# An antibody against a helical surface of a cold-shock protein

A surface that mixes acidic and oily side chains poses an awkward chemical problem. Covering the oily groups is usually favorable, but it also strips water from the neighboring carboxylates, at a cost. Here an antibody Fv meets such a surface, largely helical, on a cold-shock protein from Actinomycetes.

Target sequence: MPTGRVKWYDVEKGFGFLSQDEGEDVYVRSSALPKGVEALKPGQRVEFGMAAGRRGPQALSLKLLEPPPSVRGGQARKEPAAHPRQAPDDLHGMIEDMITLLEAKVQPDLRRGKYPDRKTAQRIAEVVRGVARELDQ

Starting design: VH: QVQLVQSGAEVKKPGSSVKVSCKASGYTFTDYAMSWVRQAPGQGLEWIGGIRPDTGSTNYNAKFQGRVTITVDKSTTTAYMELSSLRSEDTAVYFCARGYSYYKSDLELVWGQGTTVTVSS VL: DIQMTQSPSSLSASVGDRVTITCKASQSVFFLVAWYQQKPGKAPKFLIYAAMLSASGVPDRFSGSGSGTDFTLTISSLQPEDFATYFCQQYRNGRWTFGQGTKLEIK

Here is the predicted structure of the unmutated complex.
């Protein structure tokens, strides 16, 4: 399987690039990250499956080969790089708040045949993406 | 109708314990989380911990871990917060606060009136 | 733990002014931020939750916005009864942290 290292990864945009030991850079999406891994840090060693995409090679099924080069150095070597999953009770509350936001800030405009204003739409879209990431773990 | 009524003021010596009560009424007690927050004189708010009344599951601020115990009595719909090994810096007003519902999308948040705990030699 | 940093720590304004208070989280809290009003000797009063939702009975002049790490509370037309200290709070993982507060003085 191809190996390489993380070139950069943008947690908020949900994608980044890997450099291969041999070959061109490889696109990686958040969906290819290992279970429990929310982000990658530059320099992390990785092993991955690869498929051809429209814009060049794309990583599949990424696997970390060594701990991230983290803030606490090698002392924290065995920690997962991933954000801890929310407990079921906390995720329940987050989803309830999202539903209330949609009913308060989006649905009234849609019922009138209008889109919510751009700023509100952007904020709500970020809310929905956050919840989706928590569910998709 | 929803009310949280707390026990009266306490004066304690360093090294002792205090147990503050919070009697809930006007709602289904086991449907909502209950949290405890304190405020030292002239200071901001500090979360102590919380409890899920139907399971007894607790979550504590690490600062208080090992000194705090939060419990409930479902038959009297009362929550308790006990803080041990008291120090002068534990002097504060202690609030109970009803958290979010586990079963409803009703987010009616309610605070108790506060309980003053004074720790002095 | 997630830290919440408010600014300004205090401000003075006149009745009718538009006031904005900001709060910054040390890491993403998504949209899971609440705002409180507290008057001396009283328990805090909920104003805003989920960054943008008004609590029951809160006047329309209070509004919230933000997501991720940056959040604001806005009072669109300050009233005499709005003299208070305002706090933000994150509740992302059921472990609450509060901003240090913003004291609003009305001239």
């Amino acid at each position: 399987m191809p190996t390489g290292r993380v070139k950069w990864y943008d947690v908020e945009k949900g994608f980044g690039f890997l450099s291969q030991d041999e070959g061109e850079d490889v696109y990686v999406r958040s969906s290819a990250l290992p279970k429990g891994v929310e982000a990658l840090k530059p320099g992390q060693r990785v092993e991955f499956g690869m498929a051809a995409g429209r814009r060049g090679p794309q990583a599949l099924s990424l696997k970390l080969l060594e701990p991230p080069p983290s803030v606490r150095g090698g002392q924290a070597r065995k920690e997962p790089a991933a954000h801890p999953r929310q407990a079921p009770d906390d995720l329940h509350g987050m989803i309830e708040d999202m539903i209330t936001l949609l009913e308060a800030k989006v649905q009234p405009d849609l019922r009138r045949g209008k889109y919510p204003d751009r700023k509100t739409a952007q904020r709500i879209a970020e809310v929905v993406r956050g919840v989706a990431r928590e569910l998709d773990q | 109708q929803v009310q949280l009524v707390q026990s009266g003021a306490e004066v304690k010596k360093p090294g002792s314990s205090v147990k503050v009560s919070c009697k809930a009424s006007g709602y289904t007690f086991t449907d909502y989380a209950m949290s405890w927050v304190r405020q030292a004189p002239g200071q901001g708010l500090e979360w102590i911990g919380g409890i899920r009344p139907d399971t007894g599951s607790t979550n504590y601020n690490a600062k208080f871990q090992g000194r705090v115990t939060i419990t409930v009595d479902k038959s009297t719909t009362t929550a308790y917060m006990e803080l041990s090994s008291l120090r002068s810096e534990d002097t504060a007003v202690y609030f109970c606060a009803r958290g979010y519902s586990y079963y409803k999308s009703d987010l009616e948040l309610v605070w108790g009136q506060g309980t003053t705990v004074t720790v002095s030699s | 733990d997630i830290q919440m940093t408010q600014s300004p720590s205090s401000l003075s304004a006149s009745v009718g002014d538009r006031v904005t208070i900001t709060c910054k989280a040390s890491q993403s809290v998504f949209f899971l931020v609440a705002w409180y009003q507290q008057k001396p000797g009283k328990a805090p009063k909920f104003l805003i939750y989920a960054a943008m939702l008004s609590a029951s009975g809160v006047p329309d002049r209070f509004s919230g916005s933000g997501s991720g790490t940056d959040f604001t509370l806005t009072i669109s037309s300050l009233q005499p009864e709005d003299f208070a200290t305002y706090f933000c709070q994150q509740y992302r993982n059921g472990r609450w942290t509060f901003g240090q507060g913003t004291k609003l003085e009305i001239k």

All structures and binding outcomes here are computed, and none has been checked by experiment. Binder residues carry H: for the heavy chain or L: for the light chain, while target residues have no prefix. Numbering runs sequentially along each chain and follows no antibody scheme. Each trial alters the working design, the best variant so far, and is compared with it. At the outset, the model cannot place the antibody on the target with confidence.

## Trial 1: L:L32N

With L:L32N, in CDR-L1, predicted affinity falls. Asparagine is close to leucine in size but replaces a hydrocarbon branch with a polar amide. Lost hydrophobic character could be the reason, although neither version has a dependable pose in which to check this. The working design keeps L:Leu32.

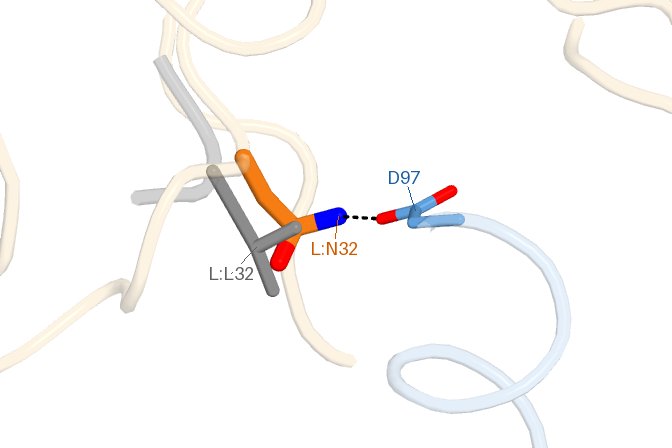
L:L32N near Asp97, with the old binder laid onto the new pose, the old side chain gray, the new one orange and the target blue. These views use one predicted model apiece and draw its polar contacts as dashes; the text follows the consensus of the predictions, so the two can differ.

## Trial 2: L:L32F

The swap L:L32F, at the same position, sends computed binding down. Phenylalanine is hydrophobic, so oiliness alone cannot account for the preference for leucine. Together, these swaps suggest that shape matters as well as polarity, but the placement is still too uncertain to show contacts. Leucine stays.

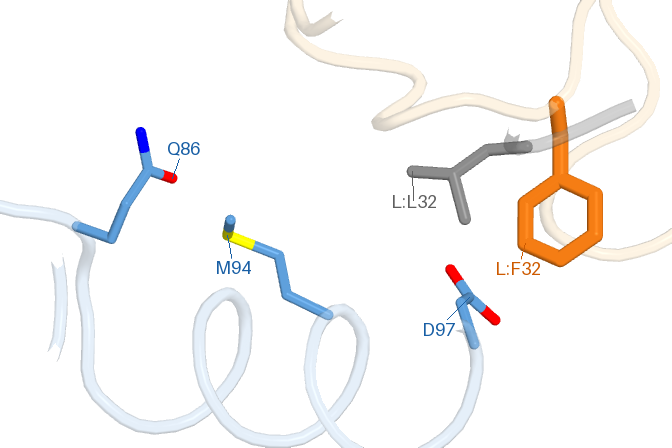
L:L32F, shown with Gln86, Met94 and Asp97 of the target.

## Trial 3: L:N93Y

L:N93Y, in CDR-L3, leaves predicted affinity about where it was. A small amide becomes a large aromatic ring, yet the antibody still finds no convincing orientation. Extra surface generally helps only when it has something to fit against. The starting sequence remains the working design.

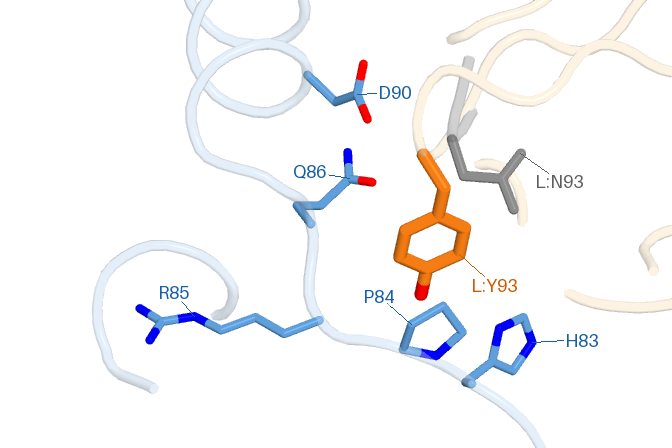
L:N93Y beside the target's His83, Pro84, Arg85, Gln86 and Asp90.

## Trial 4: L:Y91F

After L:Y91F, also in CDR-L3, the antibody is less likely to bind, by the model. This swap preserves the ring and removes only its hydroxyl, which suggests that the hydroxyl is useful. Without a reliable pose, no partner for it can be identified in this comparison. L:Tyr91 is retained.

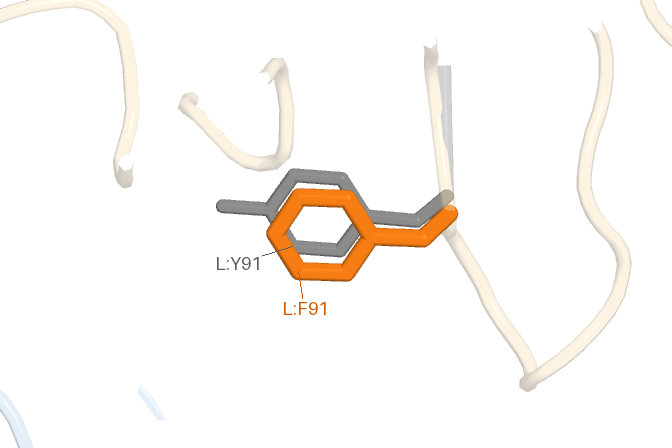
L:Y91F, with the old binder laid onto the new pose and no target residue near enough to draw.

## Trial 5: H:S105R and H:L107N

When H:S105R and H:L107N enter CDR-H3 together, predicted affinity rises. The complex now has a well-defined arrangement, so its contacts can be read. H:Arg105 lies against Glu96, Ile99 and Thr100 and forms salt bridges with Glu96 and Glu103. H:Asn107 makes a hydrogen bond to Asp97.

Both residues make chemical sense here. Arginine offers a long stalk for packing and a positive tip for carboxylates, neither of which serine has. Asparagine can donate a hydrogen bond to an acid, which leucine's side chain cannot. Because the swaps arrive together, the gain cannot be assigned to either alone. Both join the working design.

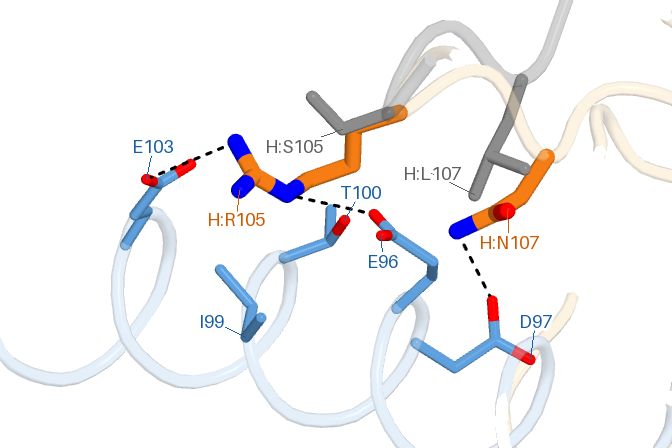
H:S105R and H:L107N with target residues Glu96, Asp97, Ile99, Thr100 and Glu103.

## Trial 6: L:L53D

L:L53D, in CDR-L2, is predicted to be severely damaging. L:Leu53 rests on Thr100 and Leu101, and with aspartate in its place the model no longer settles on a pose. The swap probably removes useful nonpolar packing while bringing a negative charge toward an already acidic helix. The working design keeps leucine.

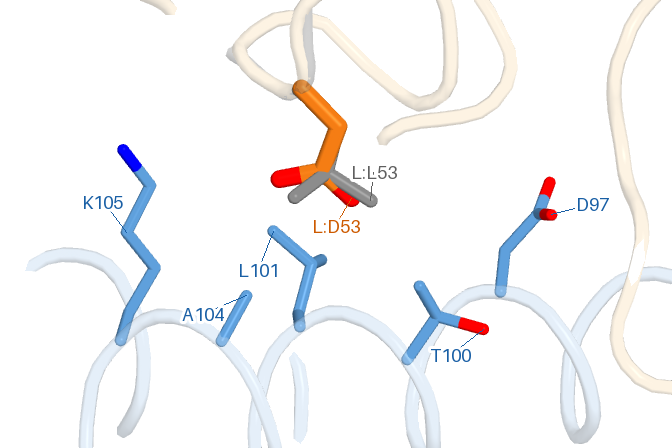
L:L53D laid onto the earlier design's pose, near Asp97, Thr100, Leu101, Ala104 and Lys105.

## Trial 7: L:M52F

Next door, L:M52F makes predicted affinity decrease. Methionine and phenylalanine both contact Leu101 and Arg123, so the local partners do not explain the result. Farther away, L:Arg92 loses its hydrogen bond and packing with His83. A rigid ring may fit less easily than flexible methionine and shift the light chain as a whole. L:Met52 stays.

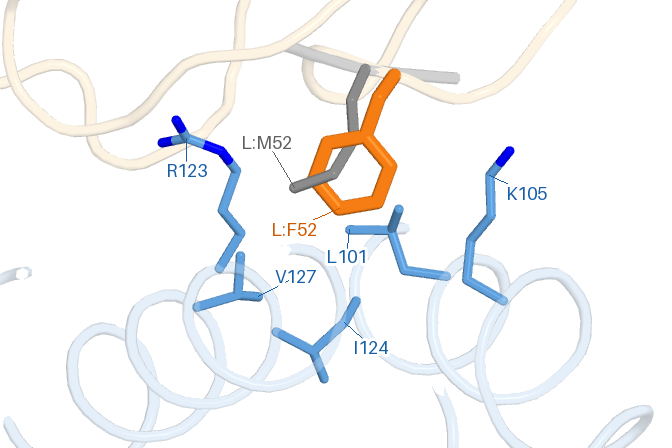
L:M52F among the target's Leu101, Lys105, Arg123, Ile124 and Val127.

## Trial 8: L:G94F

The CDR-L3 swap L:G94F is predicted to be tolerated, with no clear gain. The glycine backbone hydrogen-bonds to Asp90, whereas phenylalanine leans on Asp89. Hydrogen bonds from L:Ser65 to Arg123 and from L:Arg92 to His83 also disappear. The new packing may offset those losses, or the bonds may be worth little to begin with. The swap is not carried forward.

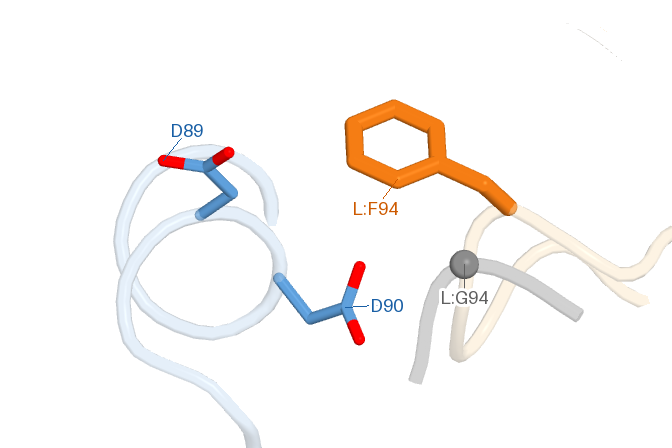
L:G94F next to Asp89 and Asp90 of the target.

## Trial 9: H:R105G and L:L53Y

With H:R105G and L:L53Y combined, computed binding goes down sharply, and the pose becomes unreliable. Glycine cannot supply the packing of H:Arg105 or its salt bridges to Glu96 and Glu103, and it may loosen the loop. Tyrosine, meanwhile, puts a bulkier ring where L:Leu53 meets Thr100 and Leu101. Either change or both could be responsible, and neither is kept.

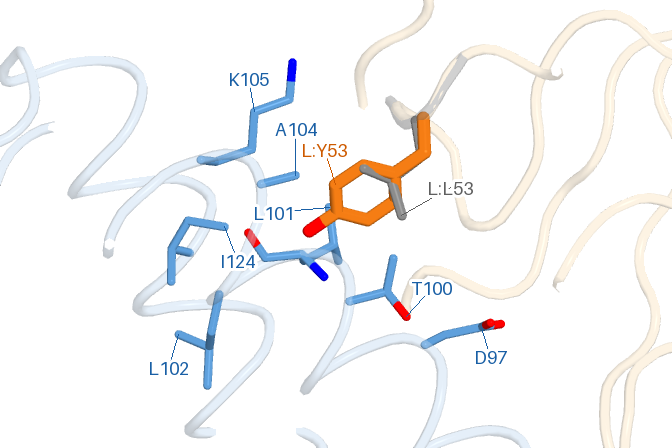
L:L53Y laid onto the earlier design's pose, among target residues including Asp97, Thr100, Leu101 and Ala104.

## Trial 10: H:S101G

H:S101G, in CDR-H3, leaves computed binding essentially unchanged. The serine only grazes His92, and glycine makes no consistent contact with the target. There seems to be little to lose here, a reminder that a residue in a binding loop need not do much binding. The working design retains serine.

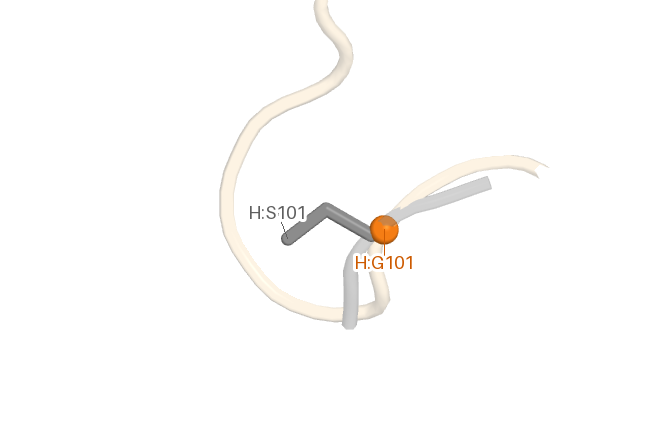
H:S101G, with the old binder superposed on the new pose and no target residue within drawing range.

## Trial 11: L:F30E

With L:F30E, in CDR-L1, predicted affinity holds roughly steady. The phenylalanine ring covers Met94, Gly130 and Glu134. Glutamate keeps the Met94 contact and forms a salt bridge with Arg133, but it also sits close to the negative charge of Glu134. Elsewhere, L:Arg92 gains a hydrogen bond to the Pro84 backbone, and L:Ser65 loses its bond to Arg123.

The new attraction plausibly cancels against repulsion and reduced packing, so a salt bridge has to be judged together with its neighbors. L:Phe30 remains.

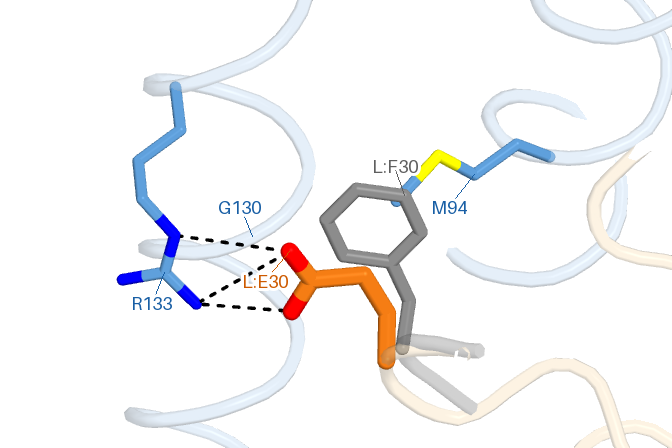
L:F30E near Met94, Gly130 and Arg133, with the old binder laid onto the new pose.

## Trial 12: L:N93S

After L:N93S, the antibody is about as likely to bind as before, by the model. Asparagine brushes Gln86 and Asp90, and serine only just reaches Asp90. The adjacent L:Arg92 trades its contacts with His83 for a hydrogen bond to the Pro84 backbone. Since tyrosine is also neutral in trial 3, this position appears undemanding. Asparagine stays.

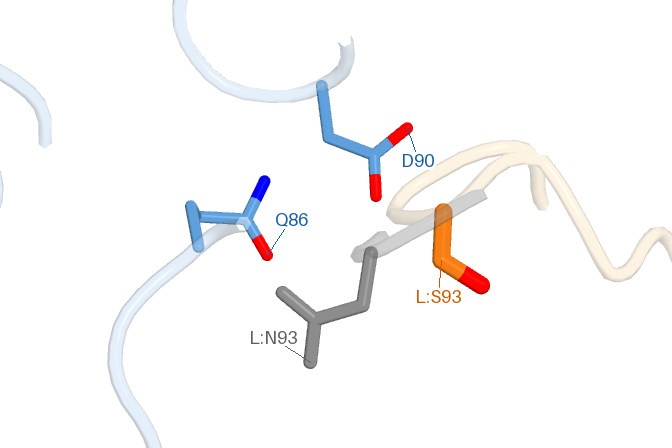
L:N93S with the target's Gln86 and Asp90.

## Trial 13: L:R92Y

L:R92Y, in CDR-L3, is predicted to be advantageous. Arginine packs against His83 and hydrogen-bonds to it, while tyrosine settles against Gln86 in the same target loop. The arginine's hydrogen bond vanishes at no clear cost in trials 8 and 12, so it is probably cheap to give up. A flat, less flexible ring may offer this loop a steadier surface. L:Tyr92 enters the working design.

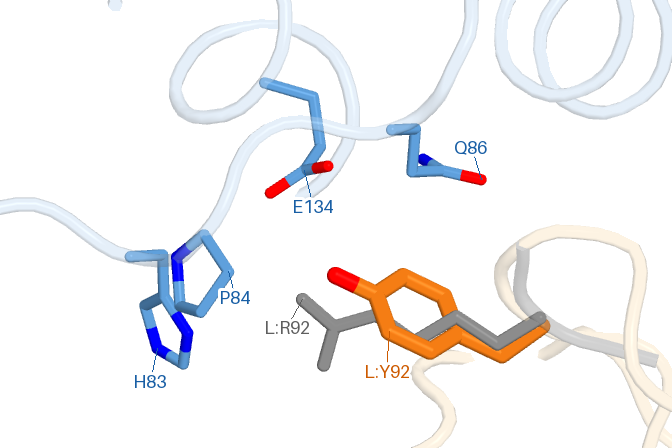
L:R92Y, shown with His83, Pro84, Gln86 and Glu134 of the target.

## Trial 14: H:Y100R

With H:Y100R, in CDR-H3, predicted affinity increases greatly. Tyrosine lies over Gly93 and hydrogen-bonds to the backbone of Asp89. Arginine preserves the packing on Gly93, bonds to that residue's backbone instead, and adds a salt bridge with Asp97.

Glycine leaves the helix backbone accessible, and Asp97 lies about a turn farther along, so a single long side chain can engage both. The gain likely comes from giving Asp97 a positive partner without sacrificing packing. The swap is carried forward.

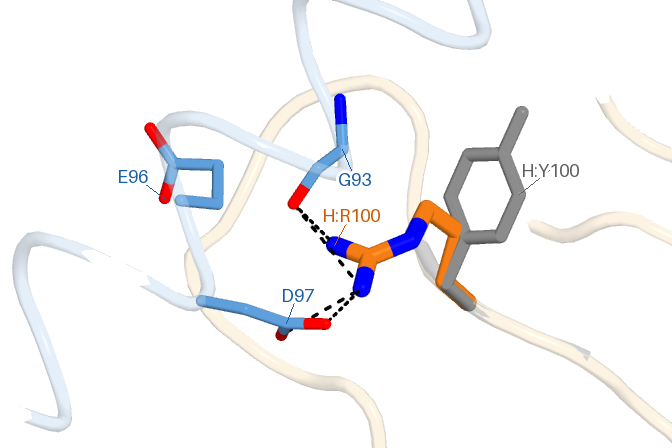
H:Y100R near Gly93, Glu96 and Asp97, with the old binder laid onto the new pose.

## Trial 15: L:Y91H

With L:Y91H, predicted affinity falls. L:Tyr91 hydrogen-bonds to Asp97, which the shorter histidine hardly reaches. Nearby contacts rearrange: L:Leu32 gains packing on Asp97 and the L:Tyr92 backbone bonds to Gln86, while L:Ala50 loses its packing on Leu101 and L:Asn93 its packing on Gln86.

Phenylalanine also does worse here, in the different background of trial 4. Both results fit the inference that this position needs a hydroxyl held at tyrosine's full reach. L:Tyr91 is kept.

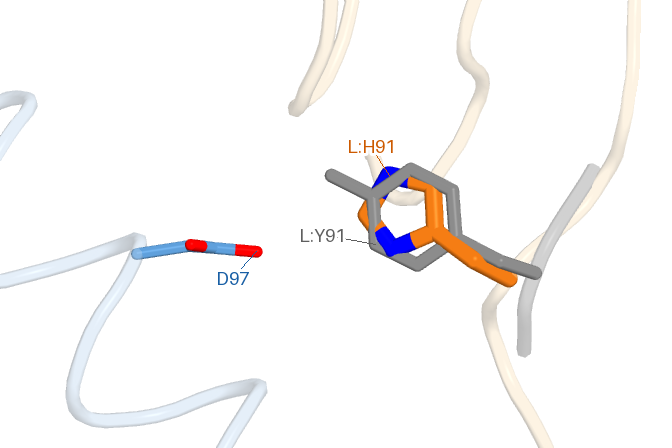
L:Y91H beside the target's Asp97.

## The resulting design

The best variant is that of trial 14, which carries H:Y100R, H:S105R, H:L107N and L:R92Y. Its predicted affinity is far above that of the start, and its interface is modeled with confidence.

Final design: VH: QVQLVQSGAEVKKPGSSVKVSCKASGYTFTDYAMSWVRQAPGQGLEWIGGIRPDTGSTNYNAKFQGRVTITVDKSTTTAYMELSSLRSEDTAVYFCARGRSYYKRDNELVWGQGTTVTVSS VL: DIQMTQSPSSLSASVGDRVTITCKASQSVFFLVAWYQQKPGKAPKFLIYAAMLSASGVPDRFSGSGSGTDFTLTISSLQPEDFATYFCQQYYNGRWTFGQGTKLEIK

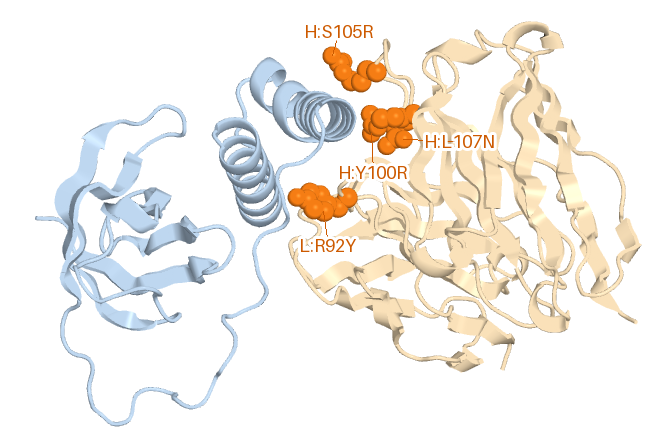
The whole final complex, with the target pale blue, the binder pale orange and the side chains that differ from the start as orange spheres.

## What this target wants from a binder

The predictions favor positive charges and hydrogen-bond donors along the acidic helix. Asp97 is the focus, met by H:Arg100, H:Asn107 and L:Tyr91. H:Arg105 spans Glu96 and Glu103, although neither it nor H:Asn107 is tested alone. H:Arg52, which is never varied, pairs with Asp89.

On the neighboring nonpolar patch, they favor medium-sized, nonaromatic hydrophobic side chains: L:Leu32 on Met94, and L:Met52 and L:Leu53 on Leu101. L:Phe31 spreads across Met94, Met98, Leu101, Val127 and Val131, though its importance rests on the modeled structure alone. Beside the target loop, the preferred residue is the aromatic L:Tyr92, which in the final complex contacts His83 and Gln86 and hydrogen-bonds to Glu134.

The swaps tried at H:Ser101, L:Phe30, L:Asn93 and L:Gly94 make little difference to computed binding. The predictions argue against an acid at L:Leu53, phenylalanine at L:Leu32 or L:Met52, asparagine at L:Leu32, and loss of the L:Tyr91 hydroxyl. They also strongly disfavor removing the H:Arg105 side chain while enlarging L:Leu53.